# Side-chain variants of a nanobody against a bacterial peptidase A2 domain-containing protein

The starting design was a 118-residue nanobody (VHH), modelled with its CDR2 and CDR3 loops against a bacterial peptidase A2 domain-containing protein. All structures and outcomes here are computed predictions, and no affinity was measured.

Target sequence: MCEAQKYSFVSGDAALGEASFSPYLPLTLVYQQSSVTATGLLDTGASVNVLPYLLGVELGYEWERQTTAVNLTGNLAQYEARAVLVQAFVGQFDPVQLVLAWTKATNVPLILGQVNFFMEFDVCFYRSQLQFEIRPKT

Starting nanobody: ELQLVESGGGLVQAGGSLTVSCAASGFTFSSYIMHWSRQAPGKERELVATIFRSGLTHYADTVKGRFTISRDNAKNTLYLQMNSLKPEDTAMYYCARYSFLEAFRMYWGQGTQVTVSG

Folding the sequences together gives this model.
Amino acid sequence: MCEAQKYSFVSGDAALGEASFSPYLPLTLVYQQSSVTATGLLDTGASVNVLPYLLGVELGYEWERQTTAVNLTGNLAQYEARAVLVQAFVGQFDPVQLVLAWTKATNVPLILGQVNFFMEFDVCFYRSQLQFEIRPKT
Amino acid sequence: ELQLVESGGGLVQAGGSLTVSCAASGFTFSSYIMHWSRQAPGKERELVATIFRSGLTHYADTVKGRFTISRDNAKNTLYLQMNSLKPEDTAMYYCARYSFLEAFRMYWGQGTQVTVSG
């Protein structure tokens, strides 16, 4: 069983103090010959993972070649999204394959949600300490 | 201190060409994704063109084939060459710095006005 890896919550806006602190996880996304490091928001209220438009472009996905539509909810429901597969490297753990809803929205973060990030990783949030821990599933 | 200063805007006839530029300081310019956005009166700001650290470029459909984004990392300068200008291109043009590592936060310049007549 792999040991948990520990991370700090990250401020989204220094002017807002602790109210803006959120659990952003650094990870590396790999598709074909492209490797991009980003931070993903751990969001237990998100049904799926969401890939921002420009991050998908940098990874080398082509919008017109993705044909599997994904319906998003909430604030993203007004944007078209298409499914993509990516390899993800989190800390020292073995890589996992993530299914991401690649959205046309450009003003959203990378979102890590129930299907399938939280199916691959167990997460403990210590919000009062501005910390979280993550480990792969057993 | 981070600064982004746009320049080169002005009045131009429809069908004409114009280059706007953005001088960057206070950060390692070559380490960031840079883009141009624009905002017409009464409209929301829209993304126009992006240049990635690798040199890969991406354009909004409305400007593809007419506009060219480029960067000079030695001079810390971002450029937008605008050809075949249309009245619909009239807007304040903004330079922006962008990073996947900073919670996708954008940092903007003050803008330069481009006005296309006729």

Numbering runs sequentially along each chain rather than by an antibody scheme, and residues belong to the nanobody unless assigned to the target.

CDR2 faced a target helix bearing Tyr53, Leu54, Val57 and Glu58. The nanobody's Phe52 lay across the last three, while its His58 hydrogen-bonded to target Tyr53 and its Arg53 formed a salt bridge with target Glu58. In CDR3, Phe100 sat between that helix and a strand, pairing its backbone with target Thr39, and Phe104 rested on a nonpolar patch around target Pro109.

## Round 1: Lys56, Gln102 and Leu106

The first variant had lysine in place of Leu56, glutamine in place of Glu102 and leucine in place of Met106. Leu56 had grazed target Val57, Met106 had brushed target Thr106, and Glu102 had lacked a consistent partner.

Predicted affinity was higher, and all three edits were carried forward. Gln102 made a backbone hydrogen bond to target Thr39, Leu106 settled against target Asn107, and Lys56 made no lasting contact. Either new contact may have helped, but the edits were not separated.

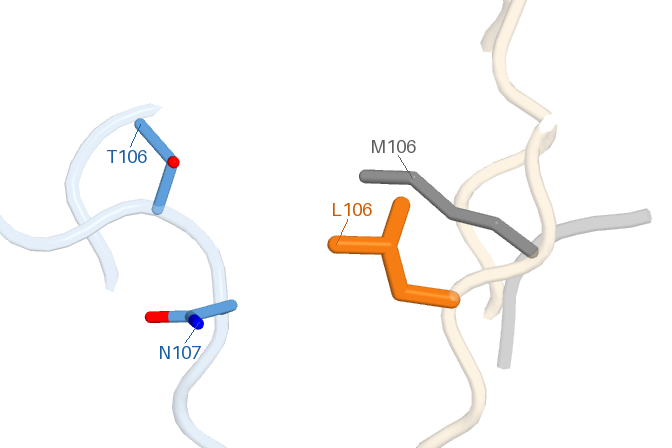
Leucine (orange) in place of Met106 (gray), with target Thr106 and Asn107 in blue. Throughout, dashed lines are the polar contacts of just the one model drawn; only those that persist from model to model count as bonds in the text.

## Round 2: Tyr101, Tyr103 and Leu104

Tyrosines were put in place of Leu101 and Ala103, and leucine in place of Phe104. Leu101 had skimmed target Thr37 and Thr39, Ala103 had met target Tyr24, and Phe104 had lain against target Tyr24, Asn107, Val108 and Pro109.

The variant scored far below the best design so far and could not be placed reliably on the target. Crowding by the tyrosines and loss of the phenyl ring were both plausible causes.

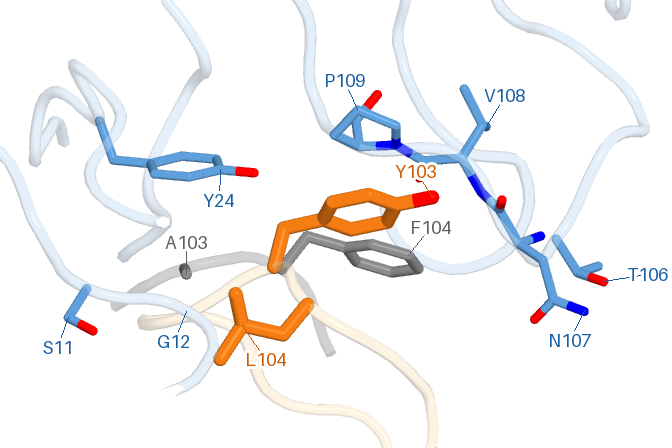
Tyrosine in place of Ala103 and leucine in place of Phe104, with target Tyr24 and Thr106 to Pro109.

## Round 3: Ile104

Isoleucine in place of Phe104 altered only the residue spanning target Tyr24 and Asn107 to Pro109.

This was predicted to weaken binding greatly, and no dependable binding mode emerged. Hydrophobicity alone seemed insufficient: isoleucine lacks a flat face, and its branching next to the backbone may have distorted the loop.

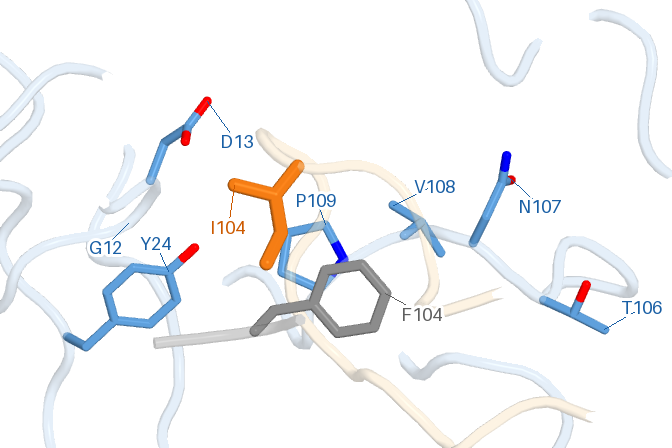
Isoleucine in place of Phe104, overlaid on the earlier pose beside target Tyr24 and Thr106 to Pro109.

## Round 4: Val98

Valine was introduced in place of Tyr98, which had touched target Leu54 and Thr106 and hydrogen-bonded to the latter's backbone.

The edit was computed to be unfavorable. Valine still reached target Leu54 but was apparently too short to span the gap to target Thr106, and it had no hydroxyl to offer. Leu101 gained contact with target Thr37, but Leu47 parted from target Leu54 and Phe104 from target Tyr24.

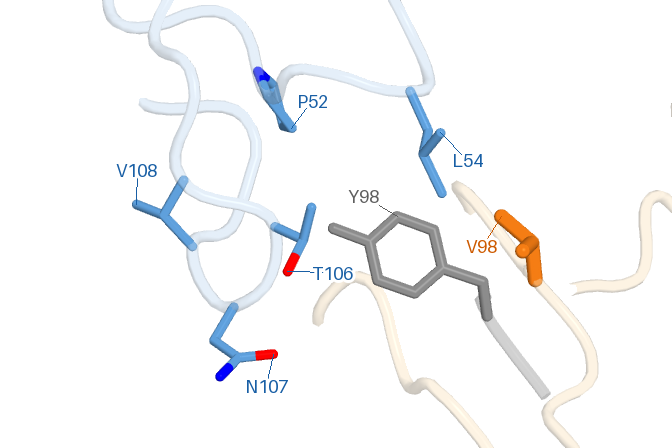
Valine in place of Tyr98, with target Leu54 and Thr106.

## Round 5: Leu100 and Ile104

Leucine in place of Phe100 was paired with isoleucine in place of Phe104. Phe100 had nestled among target Ala38, Pro52 and Leu55, its backbone bonded to target Thr39. Phe104 had covered target Tyr24 and Asn107 to Pro109.

The pair underperformed severely in silico, leaving the nanobody's position uncertain. Ile104 alone had done likewise, so the effect of Leu100 remained unknown.

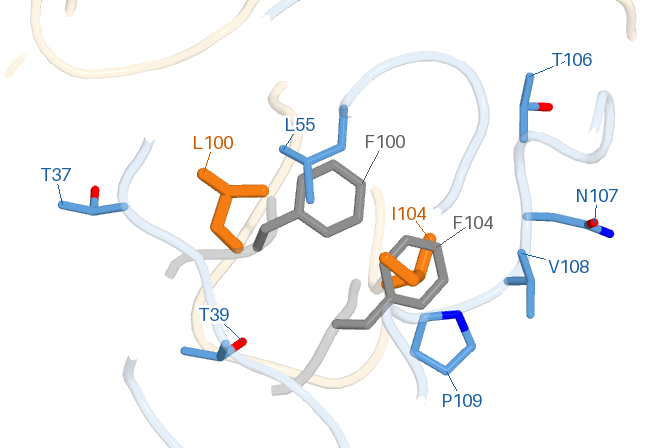
Leucine in place of Phe100 and isoleucine in place of Phe104, with target Thr39, Leu55 and Pro109.

## Round 6: Gly50, Glu52 and Thr101

This variant carried glycine in place of Thr50, glutamate in place of Phe52 and threonine in place of Leu101. Thr50 and Phe52 had shared target Leu54, with the ring extending to target Val57 and Glu58. Leu101 had lightly touched target Thr37 and Thr39.

Predicted affinity was much lower, with no well-defined complex. The CDR2 edits may have uncovered the helix's nonpolar face while bringing a like charge toward target Glu58.

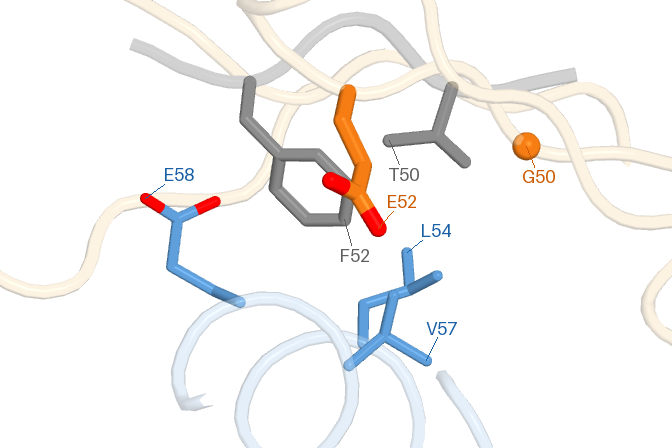
Glutamate in place of Phe52 and glycine in place of Thr50, with target Leu54, Val57 and Glu58.

## Round 7: Leu52

Leucine in place of Phe52 exchanged the ring over target Leu54, Val57 and Glu58 for a smaller aliphatic group.

The design scored far below the best design so far, and its placement was unreliable. Since leucine is also nonpolar, the breadth or flatness of the ring probably mattered.

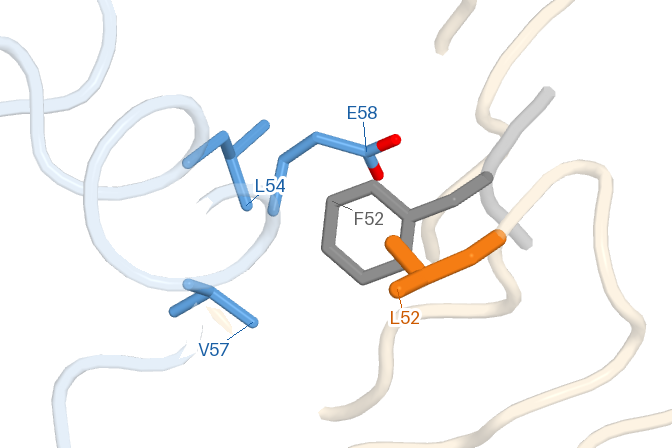
Leucine in place of Phe52, with target Leu54, Val57 and Glu58.

## Round 8: Met52 and Tyr53

Methionine in place of Phe52 came with tyrosine in place of Arg53, changing both the ring on the helix and the salt-bridge partner of target Glu58.

Together they were computed to be strongly unfavorable, and no trustworthy arrangement resulted. Flexible methionine may have been another poor substitute for the ring, although the lost charge could also have contributed.

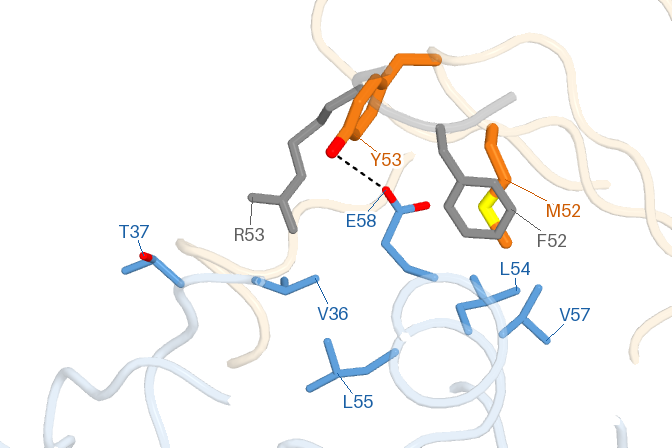
Methionine in place of Phe52 and tyrosine in place of Arg53, with target Leu54, Val57 and Glu58.

## Round 9: Gly104

Glycine in place of Phe104 removed the side chain that had met target Tyr24 and Asn107 to Pro109.

Predicted affinity was lower, though the drop was smaller than with isoleucine. Gly104 held no persistent contact, but Leu101 engaged target Thr37 and Ala103 gained a backbone hydrogen bond to target Thr39. A more flexible loop may have partly offset the missing ring.

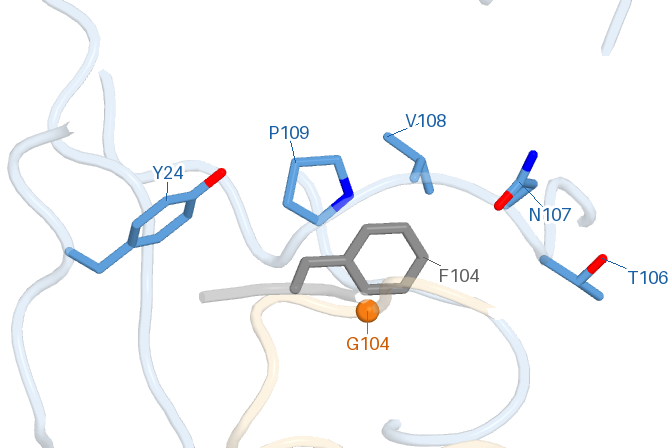
Glycine in place of Phe104, with target Tyr24 and Thr106 to Pro109.

## Round 10: Tyr50, Tyr53 and Ile104

Tyrosines in place of Thr50 and Arg53 accompanied isoleucine in place of Phe104. The old residues had contacted, respectively, target Leu54, target Glu58, and target Tyr24 with Asn107 to Pro109.

The combination was predicted to weaken binding sharply and gave no clear orientation. Ile104 could have accounted for this, so the tyrosines could not be judged.

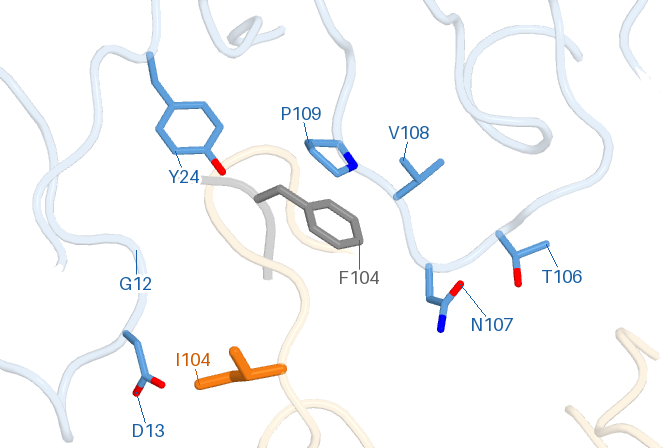
Isoleucine in place of Phe104, superposed on the earlier pose with target Tyr24 and Thr106 to Pro109.

## Round 11: Tyr100

The best design so far, still that of round 1, received tyrosine in place of Phe100. The old ring had contacted target Ala38, Pro52 and Leu55, with its backbone bonded to target Thr39.

The variant outperformed its parent in silico, and the edit was kept. Tyr100 preserved the same packing and backbone bonds, so the contacts did not explain the gain.

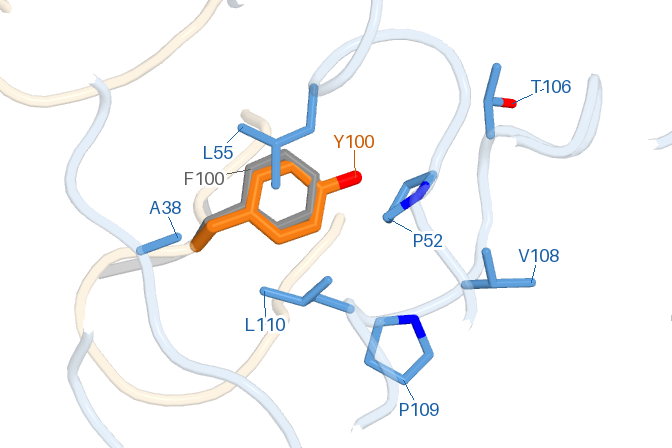
Tyrosine in place of Phe100, with target Ala38, Pro52 and Leu55.

## Round 12: Asp33, Tyr101 and Tyr104

Aspartate was put in place of Ile33 in CDR1, and tyrosines in place of Leu101 and Phe104. Ile33 had grazed target Glu58, Leu101 had skimmed target Thr37 and Thr39, and Phe104 had covered target Tyr24 and Asn107 to Pro109.

This set scored below the best design so far. Tyr104 kept the ring's packing and hydrogen-bonded to the backbone of target Asn107 and Val108, while Tyr101 only brushed the strand. Asp33, however, lay near target Glu58, Arg53 lost its salt bridge, and Phe52 left target Leu54. Repulsion between the carboxylates may have outweighed the added bonds.

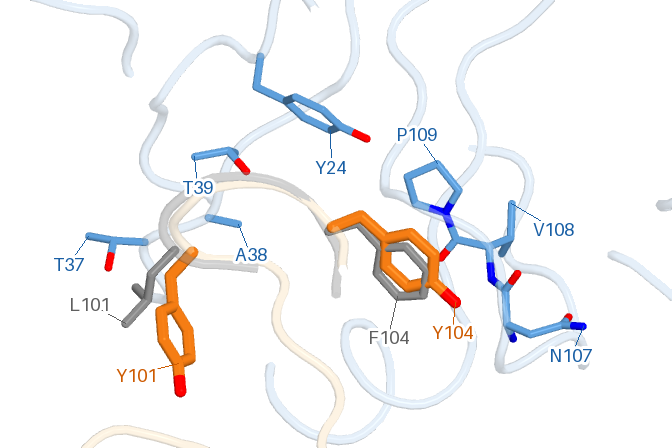
Tyrosines in place of Phe104 and Leu101, with target Tyr24, Thr37 to Thr39 and Asn107 to Pro109.

## Round 13: Ile58, Lys105 and Tyr106

The edits were isoleucine in place of His58, lysine in place of Arg105 and tyrosine in place of Leu106. The old residues had touched target Val57, Asp13 and Asn107, respectively, and Arg105 had also hydrogen-bonded to the backbone of target Ser11.

The variant underperformed in silico. Ile58 met target Tyr53, Lys105 only grazed target Gly12 and Asp13, and Tyr106 bonded to the backbone of target Thr106. Elsewhere some packing was gained and some lost, and Gln102's bond to target Thr39 disappeared. No single cause stood out.

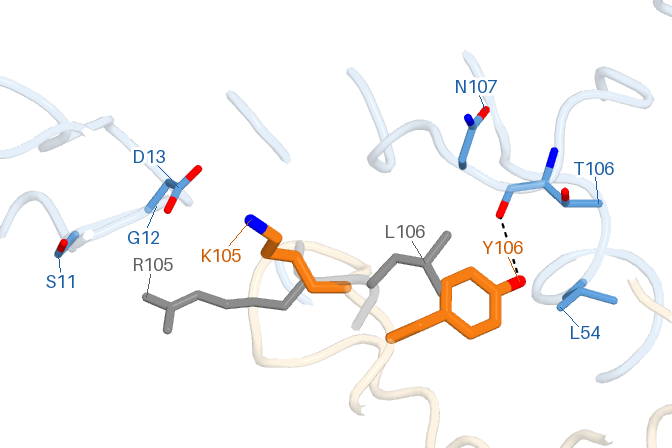
Lysine in place of Arg105 and tyrosine in place of Leu106, with target Ser11 to Asp13, Thr106 and Asn107.

## Round 14: Arg33, Asn102 and Tyr105

Arginine in place of Ile33 was combined with asparagine in place of Gln102 and tyrosine in place of Arg105. Ile33 had bordered target Glu58, Gln102 had bonded through its backbone to target Thr39, and Arg105 had reached target Ser11 and Asp13.

Predicted affinity was far lower. The modelled complex was too uncertain to attribute the loss to any one edit.

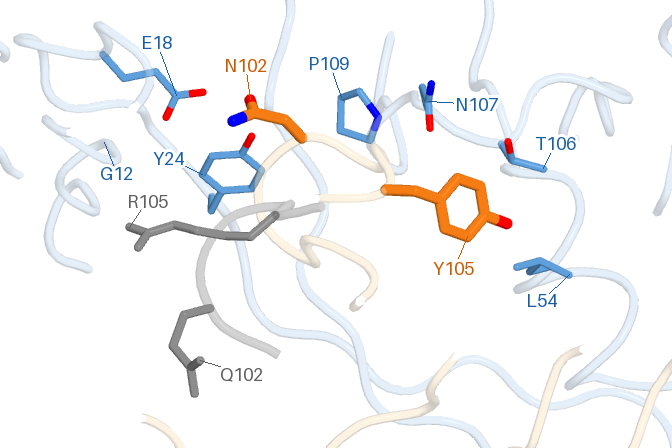
Tyrosine in place of Arg105 and asparagine in place of Gln102, overlaid on the earlier pose with target Gly12, Glu18 and Tyr24.

## Round 15: Gly103 and Gln105

Glycine in place of Ala103 was paired with glutamine in place of Arg105. Ala103 had rested against target Val10 and Tyr24, and Arg105 had engaged target Ser11 and Asp13.

The pair scored far above the best design so far and was retained. Gly103 took over from Gln102 in making a backbone hydrogen bond to target Thr39, and Gln105 had no regular partner. Glycine's conformational freedom may have let the loop fit the strand with less strain, but neither edit was tested alone.

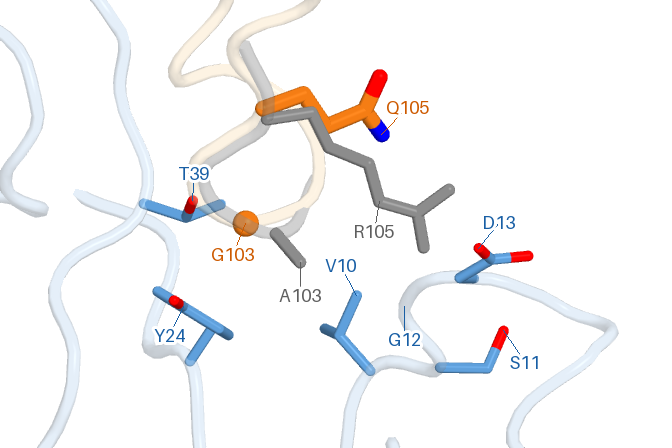
Glycine in place of Ala103 and glutamine in place of Arg105, with target Val10 to Asp13, Tyr24 and Thr39.

## The final design: Lys56, Tyr100, Gln102, Gly103, Gln105 and Leu106

The best design overall combined the edits of rounds 1, 11 and 15. Its interface was modelled with confidence, and its predicted affinity was much higher than that of the starting design.

Final nanobody: ELQLVESGGGLVQAGGSLTVSCAASGFTFSSYIMHWSRQAPGKERELVATIFRSGKTHYADTVKGRFTISRDNAKNTLYLQMNSLKPEDTAMYYCARYSYLQGFQLYWGQGTQVTVSG

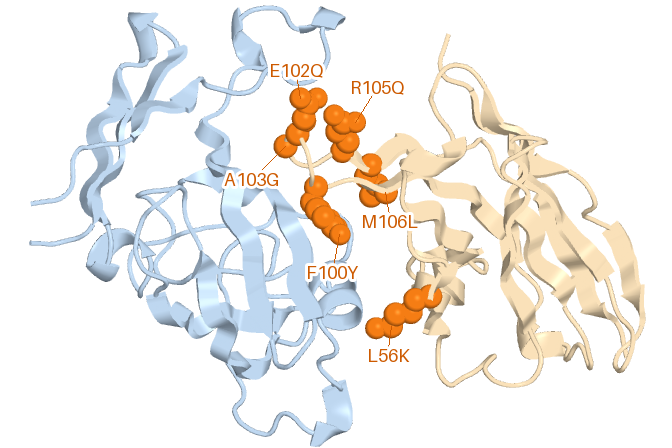
The final complex, with the target pale blue, the nanobody pale orange and side chains that differ from the start as orange spheres.

The predictions favored an interface built on aromatic side chains at nanobody positions 52, 98, 100 and 104. Phe52 covered target Leu54, Val57 and Glu58, supported along that helix by Tyr98, Leu47, Thr50 and His58. Tyr100 lay between helix and strand, and in the final model it also hydrogen-bonded to target Glu58. Phe104 covered target Tyr24 and Asn107 to Pro109, with Leu106 alongside. Backbone bonds from Tyr100 and Gly103 held CDR3 to target Thr39, and glycine at 103 with neutral glutamine at 105 was favored as a pair.

The clearest edits to avoid, by these predictions, were those that removed the ring at position 52, 98 or 104, even for another hydrophobic side chain. More tentatively, since such edits came only in combinations, the predictions also disfavored acidic residues facing target Glu58.